Side-chain requirements of a minibinder directed at Bifidobacterium RusA

Target, the endodeoxyribonuclease RusA from Bifidobacterium: MSAADHTIPGAPVVVFSVPGTPIPKARPRVYGGRGITPKRTRDAEKRIRDQFQARYPEFTPFDEPIQLAVTFWMPDRKTRDIDNLAKLVQDALNTIAYTDDRWIHELHAHLIQPDHKVIGTRGWRKRRAGDPLTWRHTLYEPHTSIRIQPTTINHK

Starting binder, 69 residues: MRSFERIFPTMRAARRFLRRFSKRFGGHISIHITRDPFGNIIVRVEFDIDEETYEALEEFLAEEEEEEQ

The predicted pose of the binder on its target:
């Protein structure tokens, strides 16, 4: 049973955030099918599951087509693999937020990097390491925002 | 802000494209992945890149199109 917002017509909506730098799913190593999940990946998945379960301790997983929306608030402007960032979230929530990740019929993934320029003492300048993180001039801390709801997309 | 849409027969093809795209381009990226009634994977990408990367994007999209043939 979801929290109080399950009374909204149409379906309950899952909304929660996970503090910390978003972590991508580790790519498989070349060992002929022998998969190795690094500790960093396992820890990141656990942090996501823990935040979800703290927010929704008695949630009945979705067993129907869903939309998964994820926003990754990054600590720098380094290139990141948005596909693997999303995969980690999908795997972490599999069987707890939805019964199977095949239910994810709609995925919205957003990668947000801090603004390229910041206001310095002499006007606008390029961002440097250590500058406050902003997106469109609004401060933020690295985190992942997650929303799950039934999809409205009709497949038949 | 630039956007494009690609259609793939499988999720594996779509993910391969997104990984190749992500290796070449940074910036703010939004992806929307859905399916059409025939089961094809529709990938829409929206992103905010600076001007010096526009030519690289056009070349990348052209290369990906040729490889899909």
């Amino acid at each position: 049973m979801s929290a109080a917002d399950h009374t909204i017509p149409g379906a309950p909506v899952v909304v929660f955030s996970v503090p910390g730098t978003p972590i991508p799913k580790a790519r498989p190593r070349v060992y002929g099918g022998r998969g190795i999940t690094p500790k960093r990946t396992r820890d990141a998945e656990k942090r996501i599951r823990d935040q979800f379960q703290a927010r929704y301790p008695e949630f009945t997983p979705f067993d129907e087509p869903i939309q998964l929306a994820v926003t990754f608030w990054m600590p720098d402007r380094k290139t990141r693999d948005i596909d693997n960032l999303a995969k980690l979230v999908q795997d972490a929530l599999n069987t707890i937020a939805y019964t199977d990740d095949r239910w994810i019929h709609e995925l919205h993934a957003h990668l947000i990097q801090p603004d390229h320029k910041v206001i310095g003492t002499r006007g606008w300048r390029k961002r440097r390491a250590g500058d406050p993180l902003t997106w469109r001039h609004t401060l933020y801390e690295p985190h992942t925002s997650i929303r799950i709801q039934p999809t409205t997309i009709n497949h038949k | 802000m630039r956007s494009f849409e690609r259609i793939f027969p499988t999720m594996r093809a779509a993910r391969r494209f997104l990984r190749r795209f992500s290796k070449r381009f940074g910036g703010h990226i939004s992806i929307h992945i859905t399916r059409d009634p025939f089961g094809n994977i529709i990938v829409r990408v929206e992103f905010d890149i600076d001007e010096e990367t526009y030519e690289a994007l056009e070349e990348f999209l052209a290369e990906e199109e040729e490889e899909e043939q």

The site comprised the target strand E106–I112, a helical stretch including I82, D83, N84 and K87, and neighbouring loops carrying R77–D81, H105, Q113 and W135. The binder's second strand paired with the target strand, with I29, I31 and I33 forming backbone hydrogen bonds to L111, A109 and L107, respectively. R15 and R19, in the binder's first helix, formed salt bridges with target D83, while the loop between helix and strand lay near target Q113. All structures were computer models, and every effect on binding was predicted from them rather than measured. Each mutant was compared with its parent, the best design at that point.

The first mutation, H28→Q in the binder loop, was predicted to be helpful. Histidine had rested against target I112, Q113 and W135 and hydrogen-bonded to the Q113 backbone. Glutamine gave up the I112 contact but kept the backbone bond and formed another to W135. Its flexible amide, which can both donate and accept hydrogen bonds, may have suited these polar groups better than a ring did. This mutant became the parent.

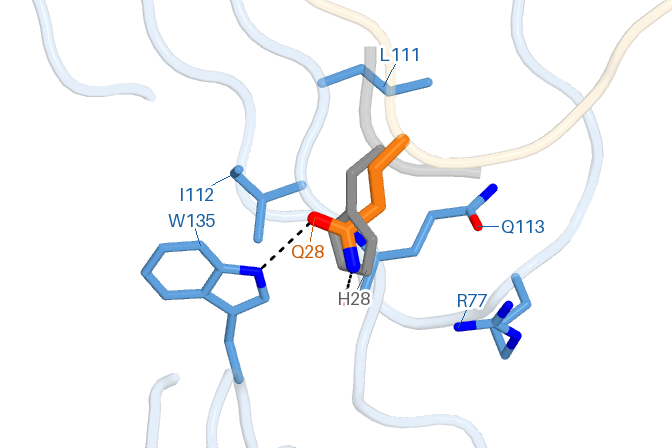
H28→Q near target I112, Q113 and W135, with the old side chain gray, the new one orange and target residues blue. Throughout, dashed lines are the polar contacts of just the one model drawn; some don't hold up in repeat predictions, and the text doesn't count them.

Combining R15→K in the helix with S30→R in the strand was predicted to be very harmful. In the parent, R15 formed a salt bridge with target D83 and S30 a hydrogen bond with target H110. The mutant could not be placed reliably on the target, so its contacts were unknown and neither mutation could be singled out.

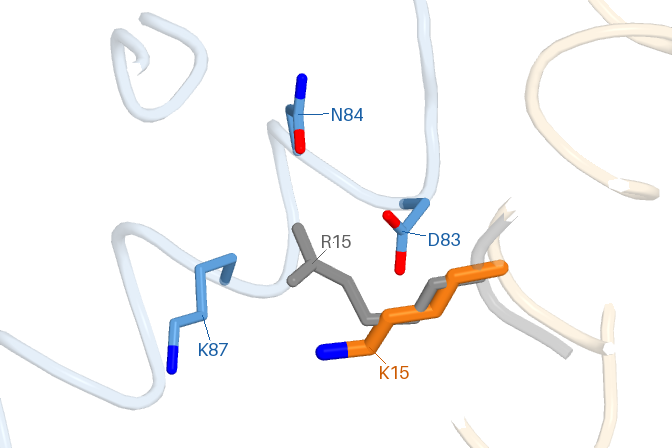
R15→K with target D83, N84 and K87.

For I31→E, in the middle of the binder strand, the prediction was strongly harmful. Isoleucine had nestled against target I82 and A109. Glutamate kept the strand pairing but lost the side-chain contact with A109 and brought a negative charge close to target D83. Binder Q28 and S30 also lost their hydrogen bonds. Charge repulsion and the cost of placing a carboxylate in a nonpolar spot were plausible causes.

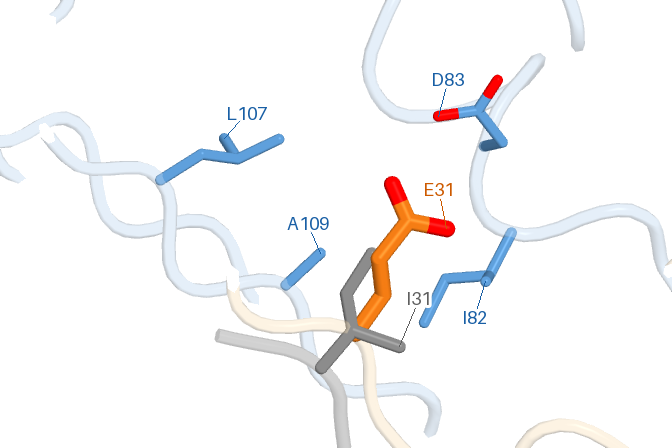
I31→E among target I82, D83, L107 and A109.

At the same position, I31→L was predicted to be harmless, leaving the design about level with its parent. Leucine retained the I82 contact and the backbone bond to A109, though it no longer lay against that residue, and binder L18 settled against target D83. An aliphatic side chain of the same size apparently sufficed. With no clear gain, I31 was retained.

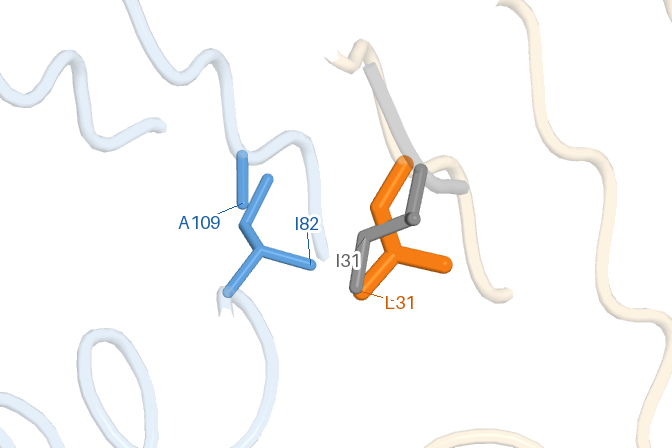
I31→L beside target I82 and A109.

The helix mutation L18→K was predicted to do considerable harm. Leucine had only grazed target D83, and although lysine might in principle have paired with that acid, no dependable binding arrangement emerged. One possibility was that L18 supported the binder's own hydrophobic core, where a charge would be costly.

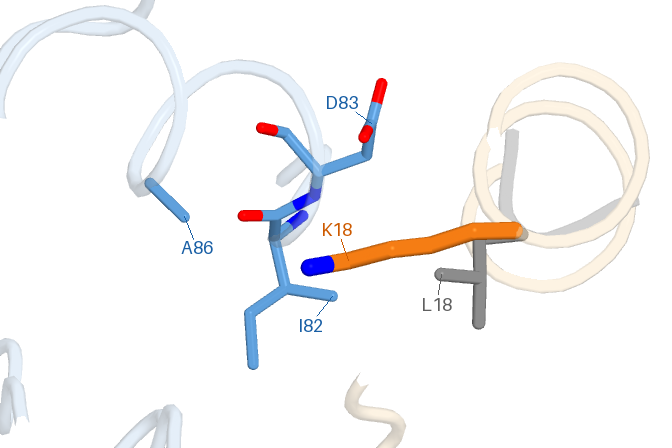
L18→K, overlaid on the parent's pose, with target I82, D83 and A86.

A mutant carrying R15→K and the strand mutation R35→M was predicted to be very harmful. K15 still touched target D83 but no longer formed the salt bridge, and binder Q28 lost its bond to W135. Position 35 merely brushed target H105 with either side chain. The contacts suggested that lysine's single amino group could not stand in for arginine's broad guanidinium, although a contribution from R35→M could not be excluded.

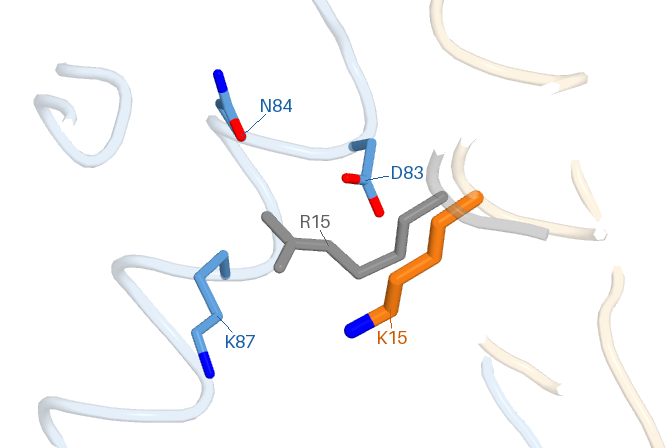
R15→K, from the mutant also carrying R35→M, with target D83, N84 and K87.

Further along the helix, S22→H was predicted to be harmful. Serine had made only glancing contact with target T79–I82, whereas histidine lay against I82 and hydrogen-bonded to the backbone of R80 and I82. These added contacts did not explain the decline, though the larger ring may have crowded the site.

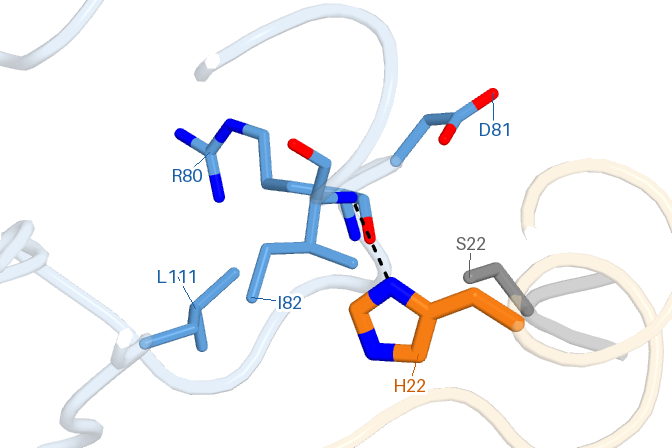
S22→H with target R80, D81, I82 and L111.

Together, R15→Q and Q28→Y were predicted to be severely harmful, and the binder adopted a different pose. Q15 hydrogen-bonded to target D81 but, being neutral, could not maintain the salt bridge with D83. Y28 lay against target L111 and Q113, bonding to Q113 through its backbone and losing the bond to W135. Either mutation could have driven the shift.

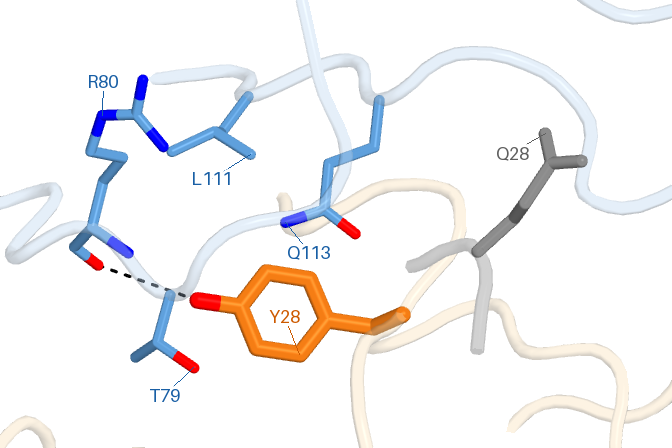
Q28→Y, with the parent overlaid on the new pose, near target T79, R80, L111 and Q113.

The pairing of G27→Y in the loop with I31→M was predicted to be highly harmful. Like the glycine before it, Y27 scarcely reached the target. M31 kept the strand pairing and the I82 contact but lay against D83 instead of A109. Leucine had lost the A109 contact without penalty, so that loss alone was an unlikely explanation. Methionine's longer reach or the loss of glycine's backbone freedom may have mattered, but the two were not separated.

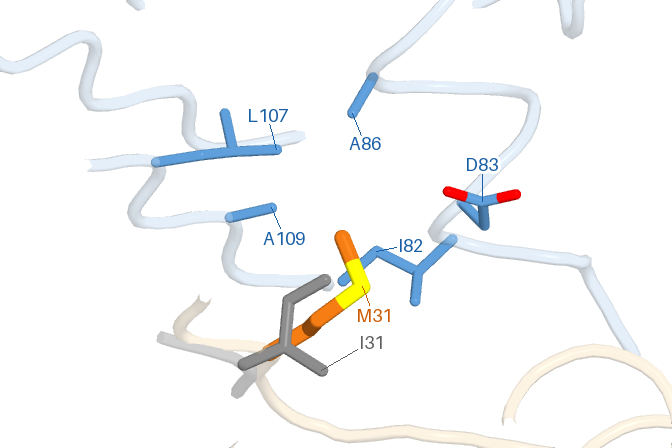
I31→M among target I82, D83, A86, L107 and A109.

Shortening a strand residue with I33→V was predicted to be harmless, with little change either way. Valine preserved both the backbone bond and the side-chain contact with target L107. Both residues are β-branched and favor strands, and the extra carbon of isoleucine seemed dispensable. The parent was kept.

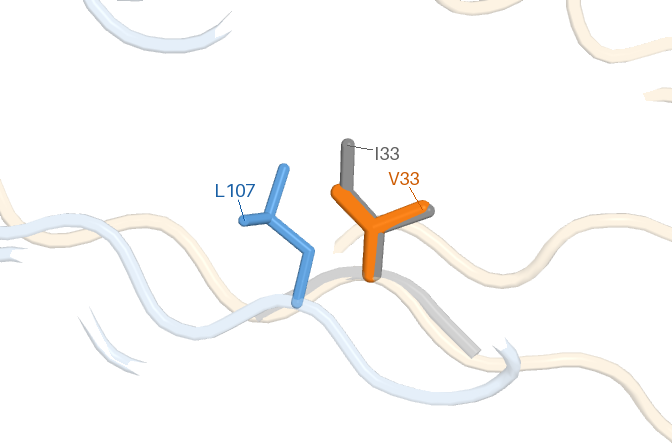
I33→V beside target L107.

I31→H was predicted to be markedly harmful. Where isoleucine had fitted against target I82 and A109, histidine yielded no trustworthy model of the complex. Taken with the glutamate and leucine mutants, this suggested that the position needed a compact, nonpolar side chain.

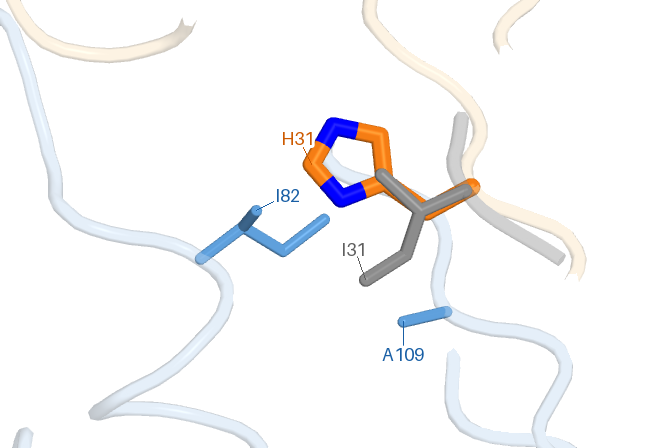
I31→H beside target I82 and A109.

In the loop, Q28→I was predicted to be harmful. Isoleucine lay against target I82, and the hydrogen bonds to the Q113 backbone and W135 disappeared. Binder S30 also lost its bond to H110, and I31 its side-chain contact with A109. A hydrophobic residue here seemed to trade away a polar anchor and disturb the adjoining strand.

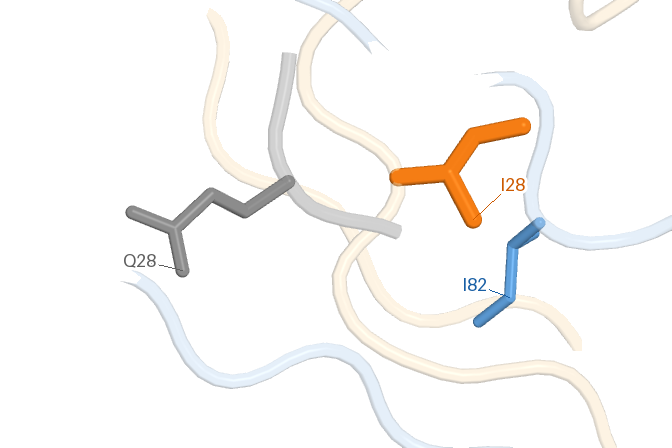
Q28→I, with the parent overlaid on the new pose, beside target I82.

The prediction for L18→F was very harmful. Leucine had made little contact with target D83, yet the phenylalanine mutant could not be positioned with any certainty. Since phenylalanine is also hydrophobic, size and shape probably mattered here as well as charge.

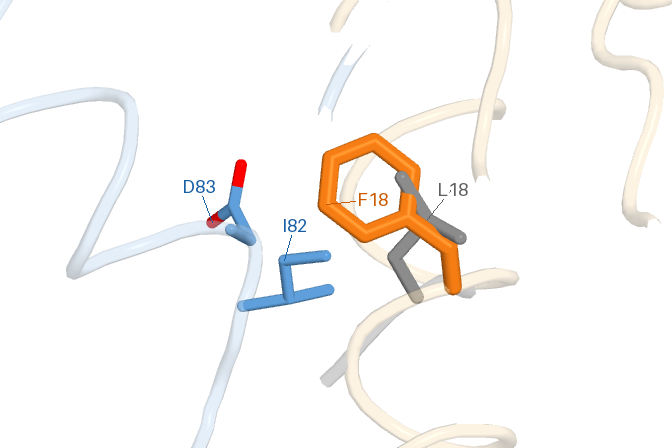
L18→F near target I82 and D83.

Another loop mutation, G26→N, was predicted to be helpful. Glycine had only skirted target T79. Asparagine rested against it and hydrogen-bonded to Q113 and the backbone of R77, linking two target loops. Asparagine also tolerates many of the backbone conformations that glycine adopts in turns. Binder I29 gained contact with L111, while Q28 lost its bond to W135, which was evidently not essential. The mutant, carrying N26 and Q28, became the new parent.

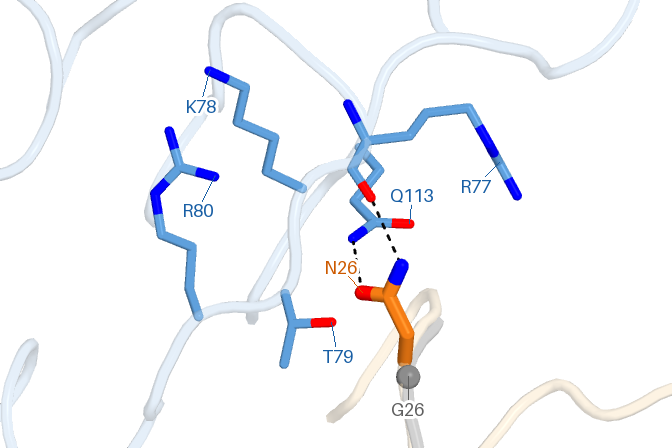
G26→N with target R77, K78, T79, R80 and Q113.

On this background, R15→Y was predicted to be strongly harmful. Arginine had formed a salt bridge with target D83 and a hydrogen bond with N84, despite lying near the positive K87. Tyrosine lost both, instead touching D83 and L107 and bonding to Q90, and binder H32 lost its bond to target E106. As a single mutation, this directly supported the importance of R15, probably through its charge and hydrogen bonding.

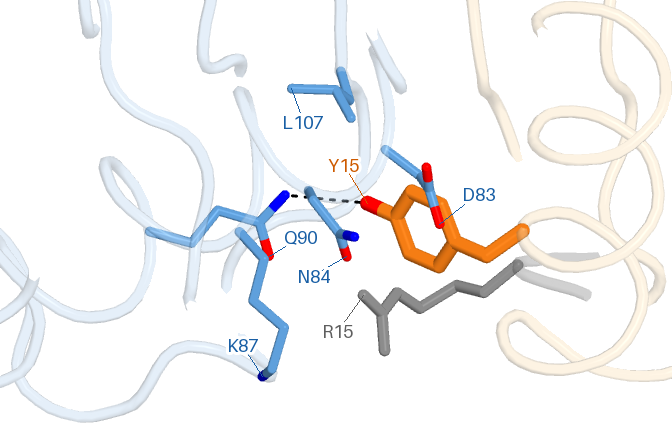
R15→Y among target D83, N84, K87, Q90 and L107.

Substantial harm was predicted when R15→M was combined with I29→L. Methionine stayed against target D83 but could supply neither the salt bridge nor the bond to N84. L29 kept its backbone bond to L111 and its contact with I82, but its side chain left L111. The bond from binder H32 to E106 was again lost. The result matched the other R15 replacements, leaving the effect of I29→L unresolved.

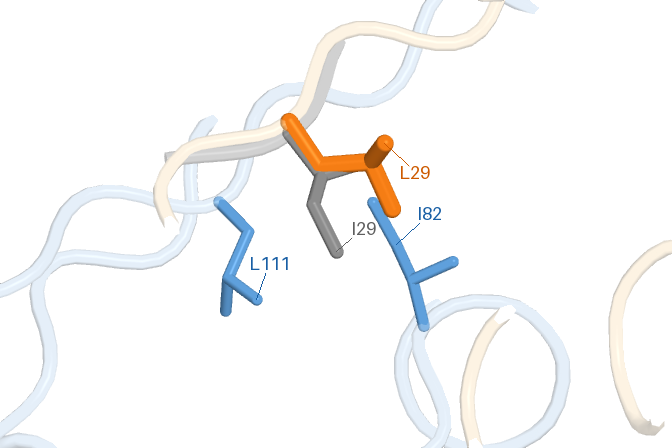
I29→L beside target I82 and L111.

The double mutant A13→R, Q28→N was predicted to be helpful. Helix position 13 made no lasting target contact with either side chain. N28 kept the hydrogen bond to the Q113 backbone while giving up glutamine's close fit against I112 and Q113. The contacts did not account for the gain, and neither mutation was tested alone. Both were carried forward.

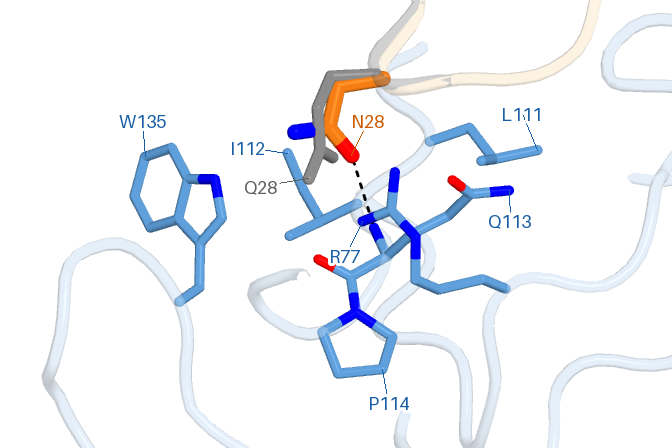
Q28→N with target R77, L111, I112, Q113, P114 and W135.

L18→W was predicted to be very harmful. Unlike leucine, tryptophan pressed against target I82, D83 and L107 and hydrogen-bonded to D83. However, binder R15 lost its close fit against D83 and its bond to N84, and I29 lost contact with I82. The bulky ring seemed to win its contacts at its neighbours' expense, and the parent was retained.

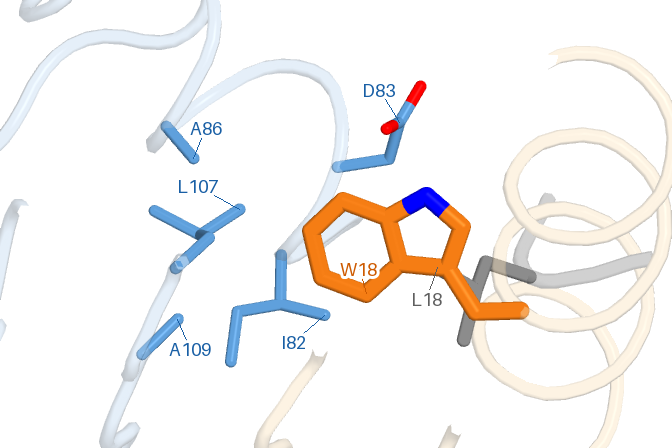
L18→W among target I82, D83, A86, L107 and A109.

The best design thus differed from the start by A13→R, G26→N and H28→N. It was predicted to bind far better, and its interface was modelled with confidence.

Final binder: MRSFERIFPTMRRARRFLRRFSKRFNGNISIHITRDPFGNIIVRVEFDIDEETYEALEEFLAEEEEEEQ

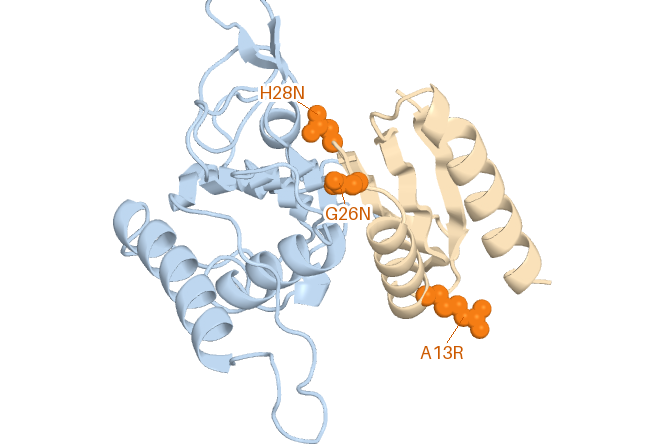
The final complex, with the target pale blue, the binder pale orange and side chains differing from the start as orange spheres.

Overall, the predictions favored a binder that paired with the target strand through positions 29, 31 and 33 and engaged target D83 with arginines at 15 and 19. Every mutant lacking R15 fared much worse, although only tyrosine was tested alone, and R19 was never varied. Position 31 suited isoleucine or leucine against target I82, and position 33 isoleucine or valine against L107, while binder S30 and H32 supplied hydrogen bonds to H110 and E106. In the loop, the predictions favored amides: asparagine at 26 to link target R77 and Q113, and glutamine or asparagine at 28 to hold the Q113 backbone. They argued against glutamate or histidine at 31, isoleucine at 28, histidine in place of S22, and lysine or an aromatic ring in place of L18, even where the replacement added contacts of its own.